Designing a nanobody against endoribonuclease L-PSP

An arginine, long and positively charged, sits between a glutamate and a tyrosine on a helix of endoribonuclease L-PSP from Pseudomonadota. Together with another helix, a short strand and nearby loops, it forms the site our nanobody faces. All structures and binding effects here are predicted by computation, not measured.

The target sequence is: MNTIPLPQGNYRPAKRHADIIYTAGMTPRREGVLIQHGPVANDVPLSEYREAVMLACANAIAAAHSLLMPDEIVADVLSMTVFIASRSDFTAHAQLADYASDYLLERYGSAGIGARAAVGVISLPGSSPVEIQLVVAAGKASP

The starting nanobody is: QVQLQESGGGLVQAGGSLRLSCAASGNSSRLAVMGWYRQAPGKEREFVAAITLDGLTNYADSVKGRFTISRDNAKNTVYLQMNSLKPEDTAVYYCASLLGGYWGQGTQVTVSS

Structure prediction before any mutation:
Amino acid sequence: MNTIPLPQGNYRPAKRHADIIYTAGMTPRREGVLIQHGPVANDVPLSEYREAVMLACANAIAAAHSLLMPDEIVADVLSMTVFIASRSDFTAHAQLADYASDYLLERYGSAGIGARAAVGVISLPGSSPVEIQLVVAAGKASP
Amino acid sequence: QVQLQESGGGLVQAGGSLRLSCAASGNSSRLAVMGWYRQAPGKEREFVAAITLDGLTNYADSVKGRFTISRDNAKNTVYLQMNSLKPEDTAVYYCASLLGGYWGQGTQVTVSS
């Protein structure tokens, strides 16, 4: 993950105020292209969406990372909102969002686990199945 | 628990190159953000470079363009390629797990003029 995702409209990938960084909602794009399309289907195993959820989360982290000072890390993930394009009878929001939480836990430990909302929506840009927005705290690594 | 072991330090002439290695073992969740710091005699320890598990990098301004951090996740090893070395780069270089707060023992780099 060597580049931040390019904006798909008139907004910044992330914005910083003091040590807090807010990301745009990130979709699972690799080199500008969604790796998966269409709403999350009730009759498809959740694991089919795992890579897309992880990539959307990774894209949000990359956007936040781009605003760090040289001696800073993402010290804390304060908030994660997972938007899931789904049918009205989909009910596995938390389970799907756990793919992103597990991604953050692996990389940041307990600091990667913050407040979370996982919500269904009618549609997302470009027919994306998921979109993830983060709020993180930048901090200096402790010597 | 995490254990970090640096290697590759030594004496080098100004303008030369060295490659430091840091072998890491232990809990892999504590190795997600790895980096290098350095400390010259009588000075505070200072940040040199960091790299995330996904390959995102940061560098101190004083080394940008001359040093390259990289990692091999399969080997749990982090590298610091140091080019165009200056006497001012003389220091003990420490590998660190930035989220875990773990440090290696350090490796001496001495750049002669």

Numbering runs sequentially along each chain, without an antibody scheme. Every replacement is in the nanobody, and the residues it touches belong to the target. Each round starts from, and is compared with, the best design so far, called the parent.

What happens with D54N and L98F together? In CDR2, D54 forms a salt bridge with that arginine, target R107, and a hydrogen bond with Y103, while L98 in CDR3 rests on target I73 and A141. The variant ranks far lower. It has no reliable placement on the target, perhaps because the charge is lost, though either replacement could be responsible.

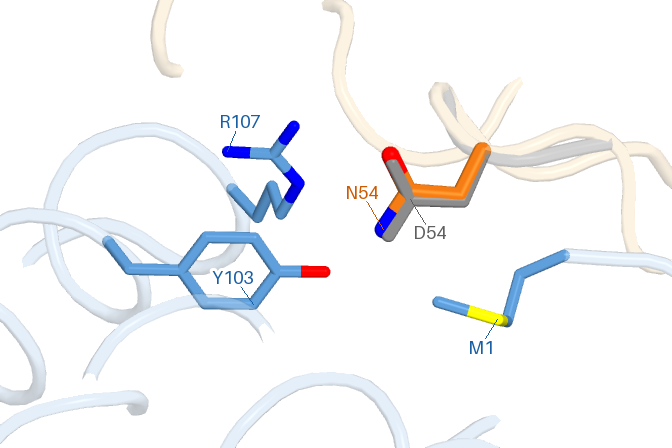
D54N is overlaid on the parent's pose, with the old side chain gray, the new one orange, and target M1, Y103 and R107 blue. These views use one predicted model apiece and draw its polar contacts as dashes; the text follows the consensus of the predictions, so the two can differ.

What about L98I alone, which reshapes the side chain lying against target I73 and A141? This is a far better predicted binder and becomes the parent. I98 touches A141 and P143 in the target's tail. Nanobody framework residues Y37 and F47 gain contacts with P143 and A141 respectively, and nanobody N58 gains a hydrogen bond to the target's P70 backbone. Branching closer to the backbone may let the surrounding surfaces fit more closely.

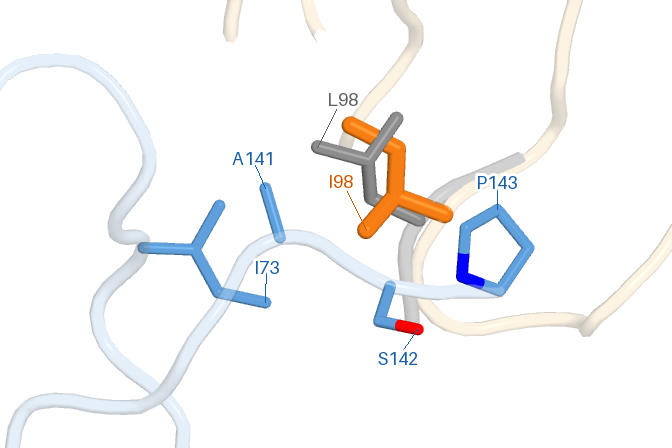
L98I is shown with target I73, A141, S142 and P143.

How does D54Y fare, putting an aromatic ring where aspartate pairs with target Y103 and R107? The calculation strongly disfavors it. No convincing complex emerges, plausibly because tyrosine cannot supply the salt bridge.

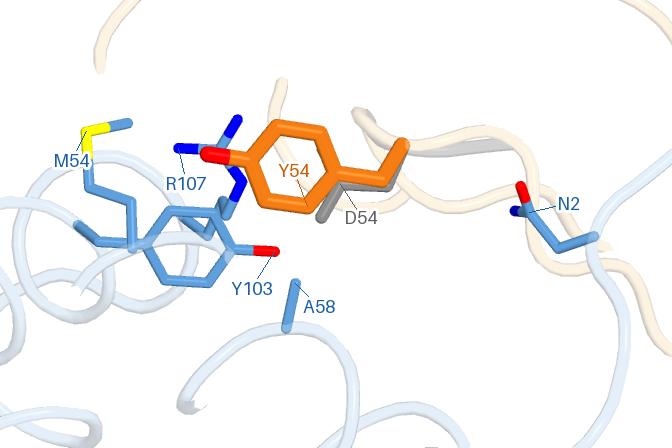
D54Y is overlaid on the parent's pose near target A58, Y103 and R107.

What follows from N58V and Y59F in CDR2? N58 hydrogen-bonds to the backbone of target P70 and E72, whereas Y59 only grazes P70. The pair ranks far lower, with no dependable pose. Valine's side chain cannot form hydrogen bonds, a possible cause, but the two effects are not separated.

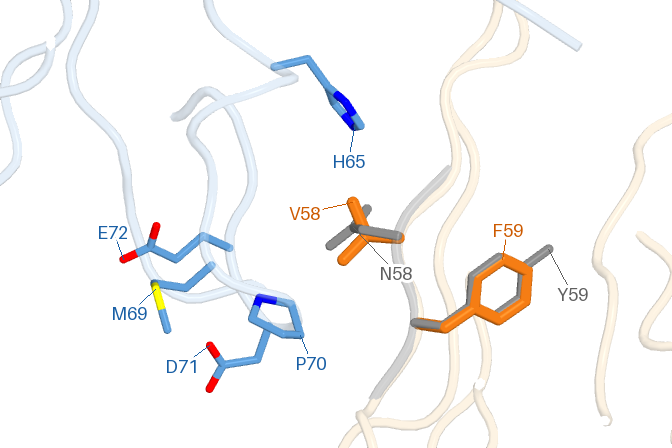
N58V and Y59F are overlaid on the parent's pose near target M69, P70 and E72.

Where do L53W and D54S lead, given that L53 lies against target E106 and R107, and D54 holds Y103 and R107? They give a far poorer predicted binder whose position is uncertain. Added bulk, lost charge or both may be to blame.

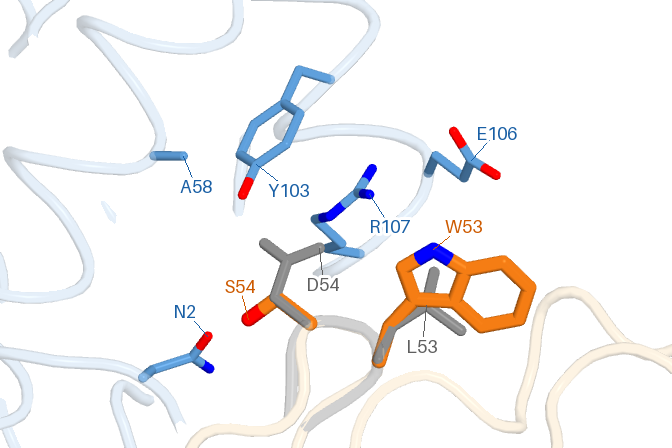
L53W and D54S are overlaid on the parent's pose near target Y103, E106 and R107.

What does G101Y do to CDR3, where glycine just brushes target P143? The design drops far below the parent and cannot be placed with confidence. A large ring may not fit this part of the loop.

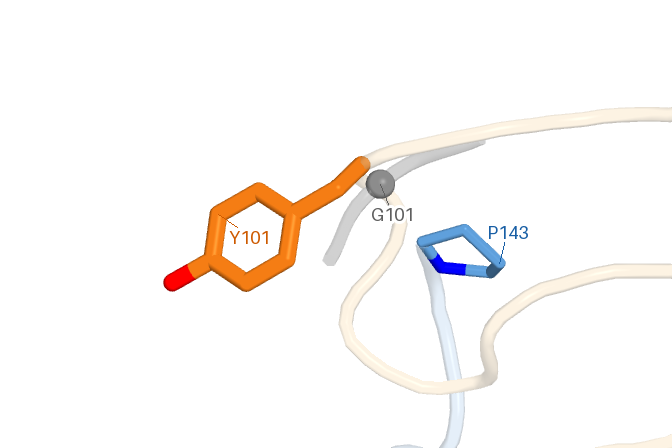
G101Y is overlaid on the parent's pose beside target P143.

And Y102S next door, at a tyrosine that also only skims target P143? The ranking is about level, so the parent stays. Serine keeps the marginal contact, and although nanobody D54 loses its packing against target Y103, the ring at 102 seems to contribute little.

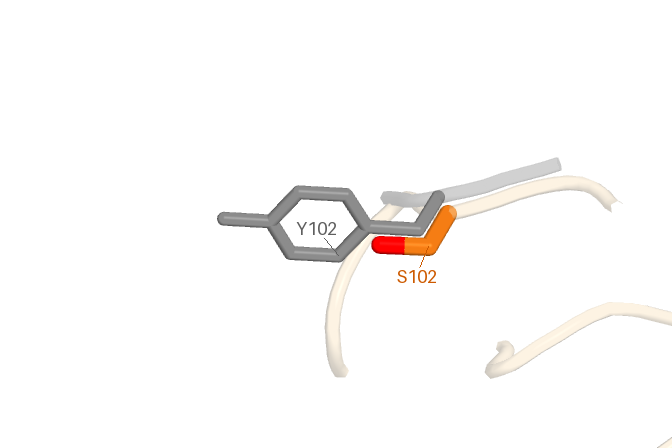
Y102S is shown with no target residue near enough to draw.

What comes of combining R30D and L99R? R30 in CDR1 has no lasting contact, while L99 in CDR3 sits against target I73 and Y108. The calculation strongly favors the pair, and both carry forward. D30 also lacks a steady partner, but R99 lies along target Y108 and hydrogen-bonds to the backbone of A75 and Y108. Nanobody S29 gains a backbone-to-backbone bond with target E106. Arginine may suit this spot because its stem packs while its tip donates hydrogen bonds, though R30D could also contribute.

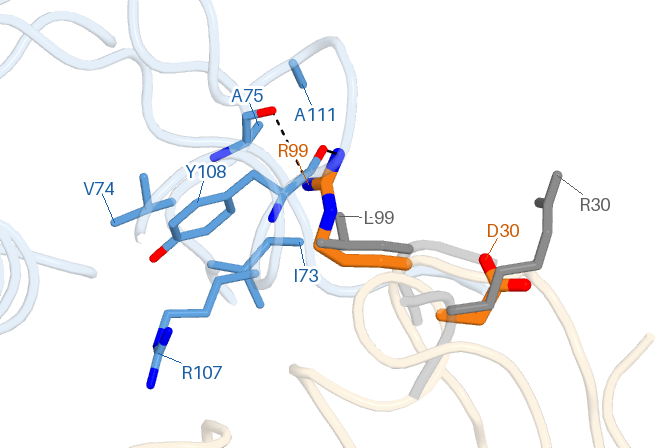
L99R and R30D are shown with target I73, V74, A75 and Y108.

How is V33D received, placing a charge in CDR1 where valine hardly reaches target I73? It ranks higher and becomes the parent. D33 rests against I73, and nanobody R99 trades its backbone bond with target Y108 for one with V74. The aspartate may help steer that arginine toward the target's strand.

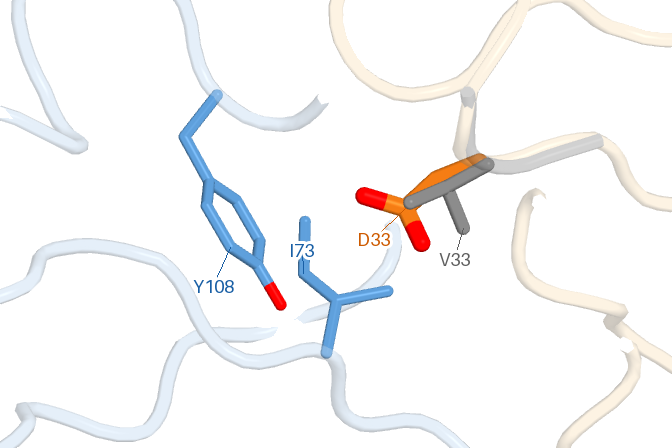
V33D is shown with target I73 and Y108.

What of T57A, trimming a CDR2 residue in glancing contact with target H65? Predicted binding is essentially unchanged, and the parent is kept. Alanine touches H65 just as lightly, suggesting that the threonine hydroxyl adds little.

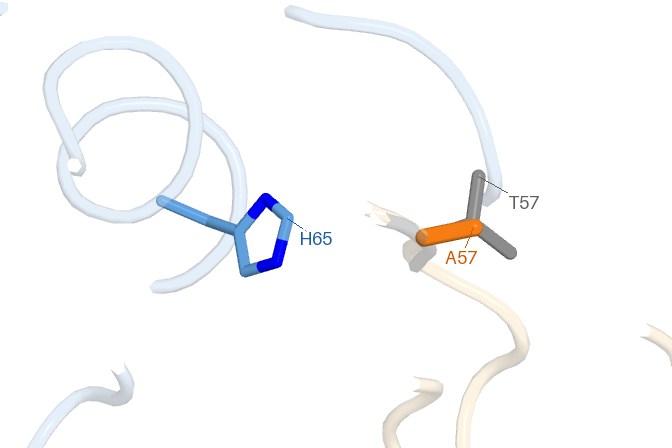
T57A is shown beside target H65.

What happens when L53G removes the side chain resting on target E106 and R107? The result is a poorer predicted binder. Glycine makes no steady contact, and although nanobody D54 regains packing against target Y103, this apparently does not make up for the missing leucine.

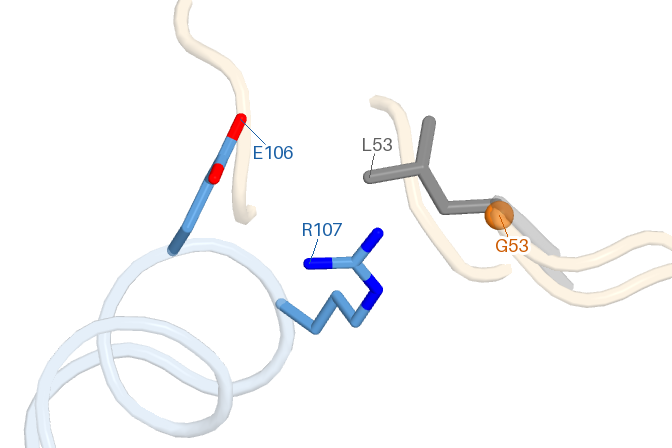
L53G is shown with target E106 and R107.

How does L56Y fare in CDR2, where leucine meets A62 and H65 on a target helix? It ranks far lower. Tyrosine keeps those partners, reaches target M1 and N2, and hydrogen-bonds to the N2 backbone. These added contacts do not explain the drop, though the ring may crowd the target's N-terminus.

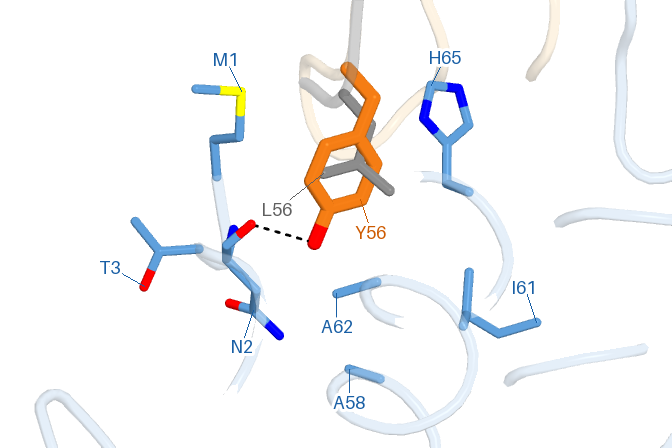
L56Y is shown with target M1, N2, A62 and H65.

What about G101S, a small addition to the glycine at the fringe of target P143? The calculation has no real preference, and the parent stands. Serine settles against P143, while nanobody L53 loses touch with target E106. Set beside the tyrosine result, this suggests room for only a small side chain.

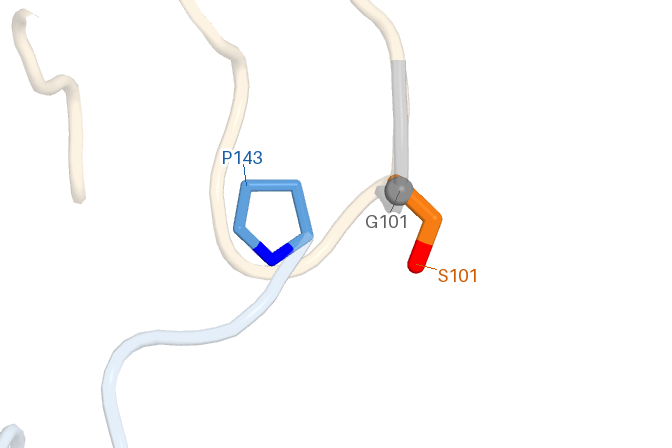
G101S is shown beside target P143.

Where does L56F lead, with a ring lacking a hydroxyl in place of the leucine on target A62 and H65? It is strongly disfavored. Phenylalanine keeps those contacts and adds target M1 and N2. Elsewhere, nanobody D54 gains packing against R107, and nanobody R99 loses its bond to target A75. Since both rings fare badly, size or shape is a likelier problem than the hydroxyl.

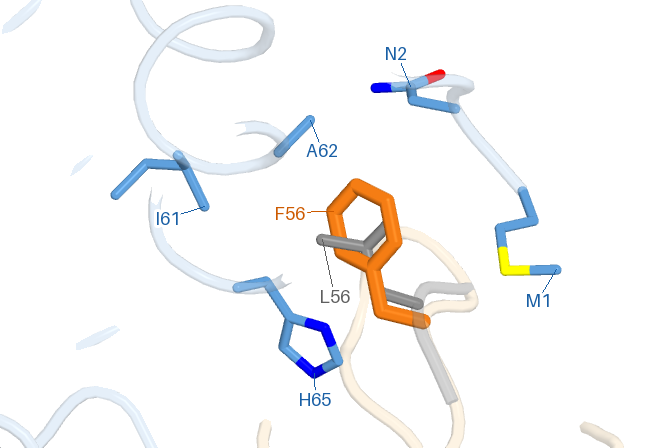
L56F is shown with target M1, N2, A62 and H65.

What do N58F and R99W do together? N58 now bonds to the backbone of target M69, P70 and E72, and R99 to that of V74 and A75. The variant is a far poorer predicted binder, with no trustworthy pose. Probably neither ring can reproduce those hydrogen bonds, but the share of each in the loss is unknown.

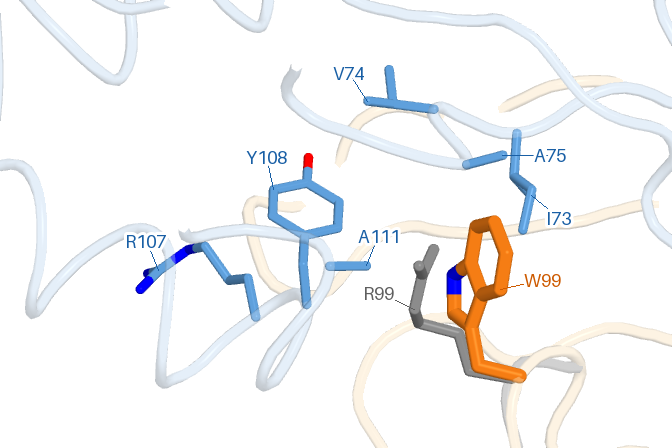
R99W is overlaid on the parent's pose near target V74, A75 and Y108.

What follows from S29I, at the CDR1 residue whose backbone bonds to that of target E106? It ranks about even and is not kept. Isoleucine touches target G109 instead, while nanobody D33 and L53 lose contact with I73 and E106 respectively. The gain and losses may roughly cancel.

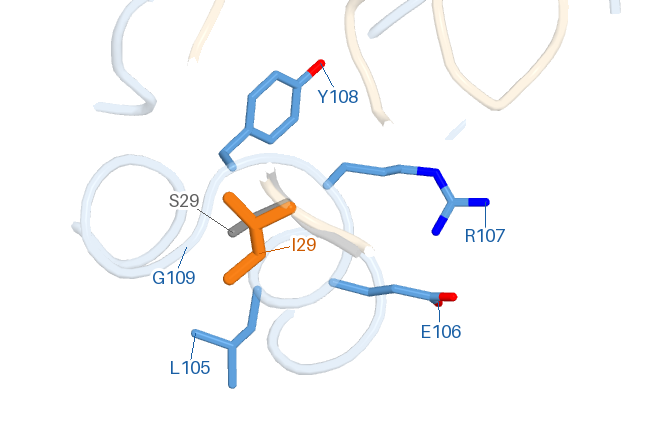
S29I is shown with target E106 and G109.

How does D54W compare with the aspartate that bonds to target Y103 and R107? It ranks far lower. Tryptophan still hydrogen-bonds to Y103 and spreads over target A58, I61, Y103, R107 and Y108, but the salt bridge is gone. Nanobody S29 and L53 also lose target E106, and R99 loses its bond to A75. Every replacement tried at 54 removes the charge, and broad packing seems no substitute for it.

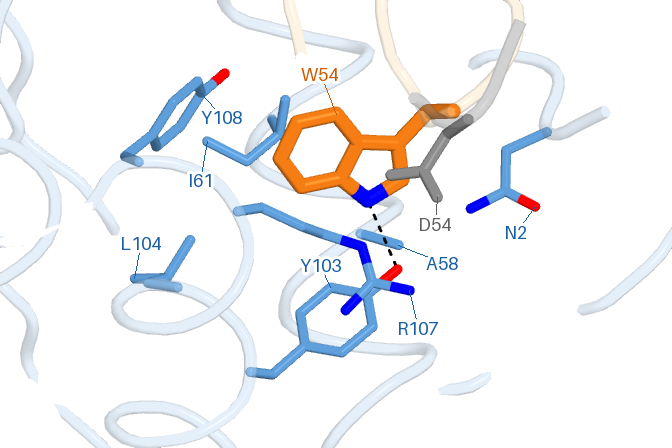
D54W is shown with target A58, I61, Y103, R107 and Y108.

What happens when L53Q and L56D make two leucines polar, the first lying on target E106 and R107, the second on A62 and H65? The calculation strongly disfavors the pair and finds no reliable arrangement. Lost hydrophobic packing is a reasonable guess, though neither replacement is tested alone.

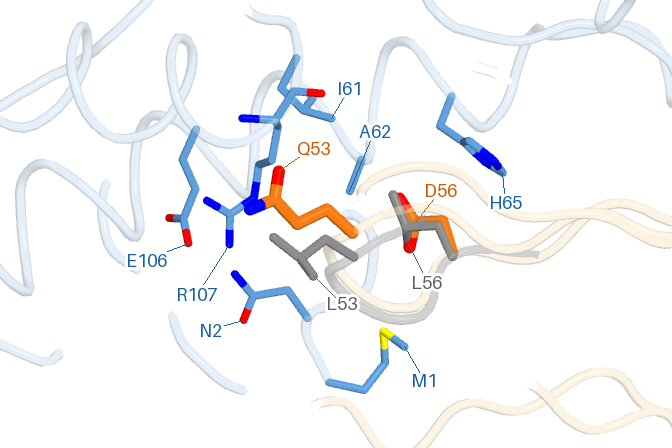
L53Q and L56D are overlaid on the parent's pose near target A62, H65, E106 and R107.

The best design overall carries R30D, V33D, L98I and L99R. It is a far better predicted binder than the start, and its interface is modelled with confidence.

Its sequence is: QVQLQESGGGLVQAGGSLRLSCAASGNSSDLADMGWYRQAPGKEREFVAAITLDGLTNYADSVKGRFTISRDNAKNTVYLQMNSLKPEDTAVYYCASIRGGYWGQGTQVTVSS

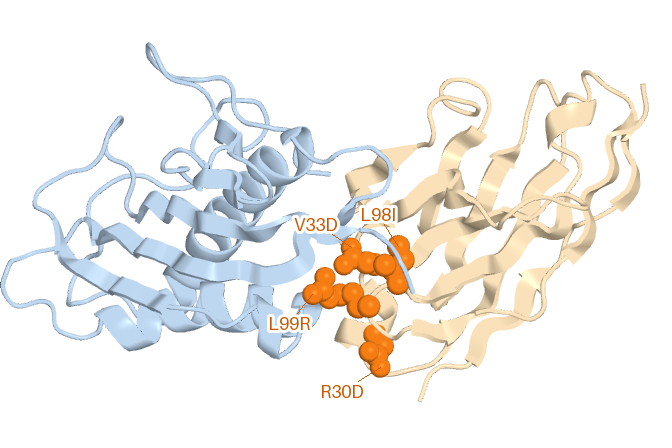
The final complex shows the target in pale blue and the nanobody in pale orange, with side chains that differ from the start as orange spheres.

Against this target, the predictions favor an aspartate at nanobody position 54, paired with target R107 and Y103, flanked by leucines at 53 and 56 that cover the helices. They favor side chains that hydrogen-bond to exposed target backbone: asparagine at 58 for the loop around P70, and arginine at 99 for the strand at V74 and A75, although both are judged only through paired replacements. Aspartate is preferred to valine at 33, and isoleucine to leucine at 98, where it joins framework Y37, F47 and W103 around the target's tail.

Nanobody positions 29, 57 and 102 tolerate the replacements tried, as does 101 when kept small. The predictions argue against removing the charge at 54, stripping the side chain from 53, or putting aromatic rings at 56 or 101. Matching charge, shape and backbone hydrogen bonds appears to matter more here than simply touching more of the target.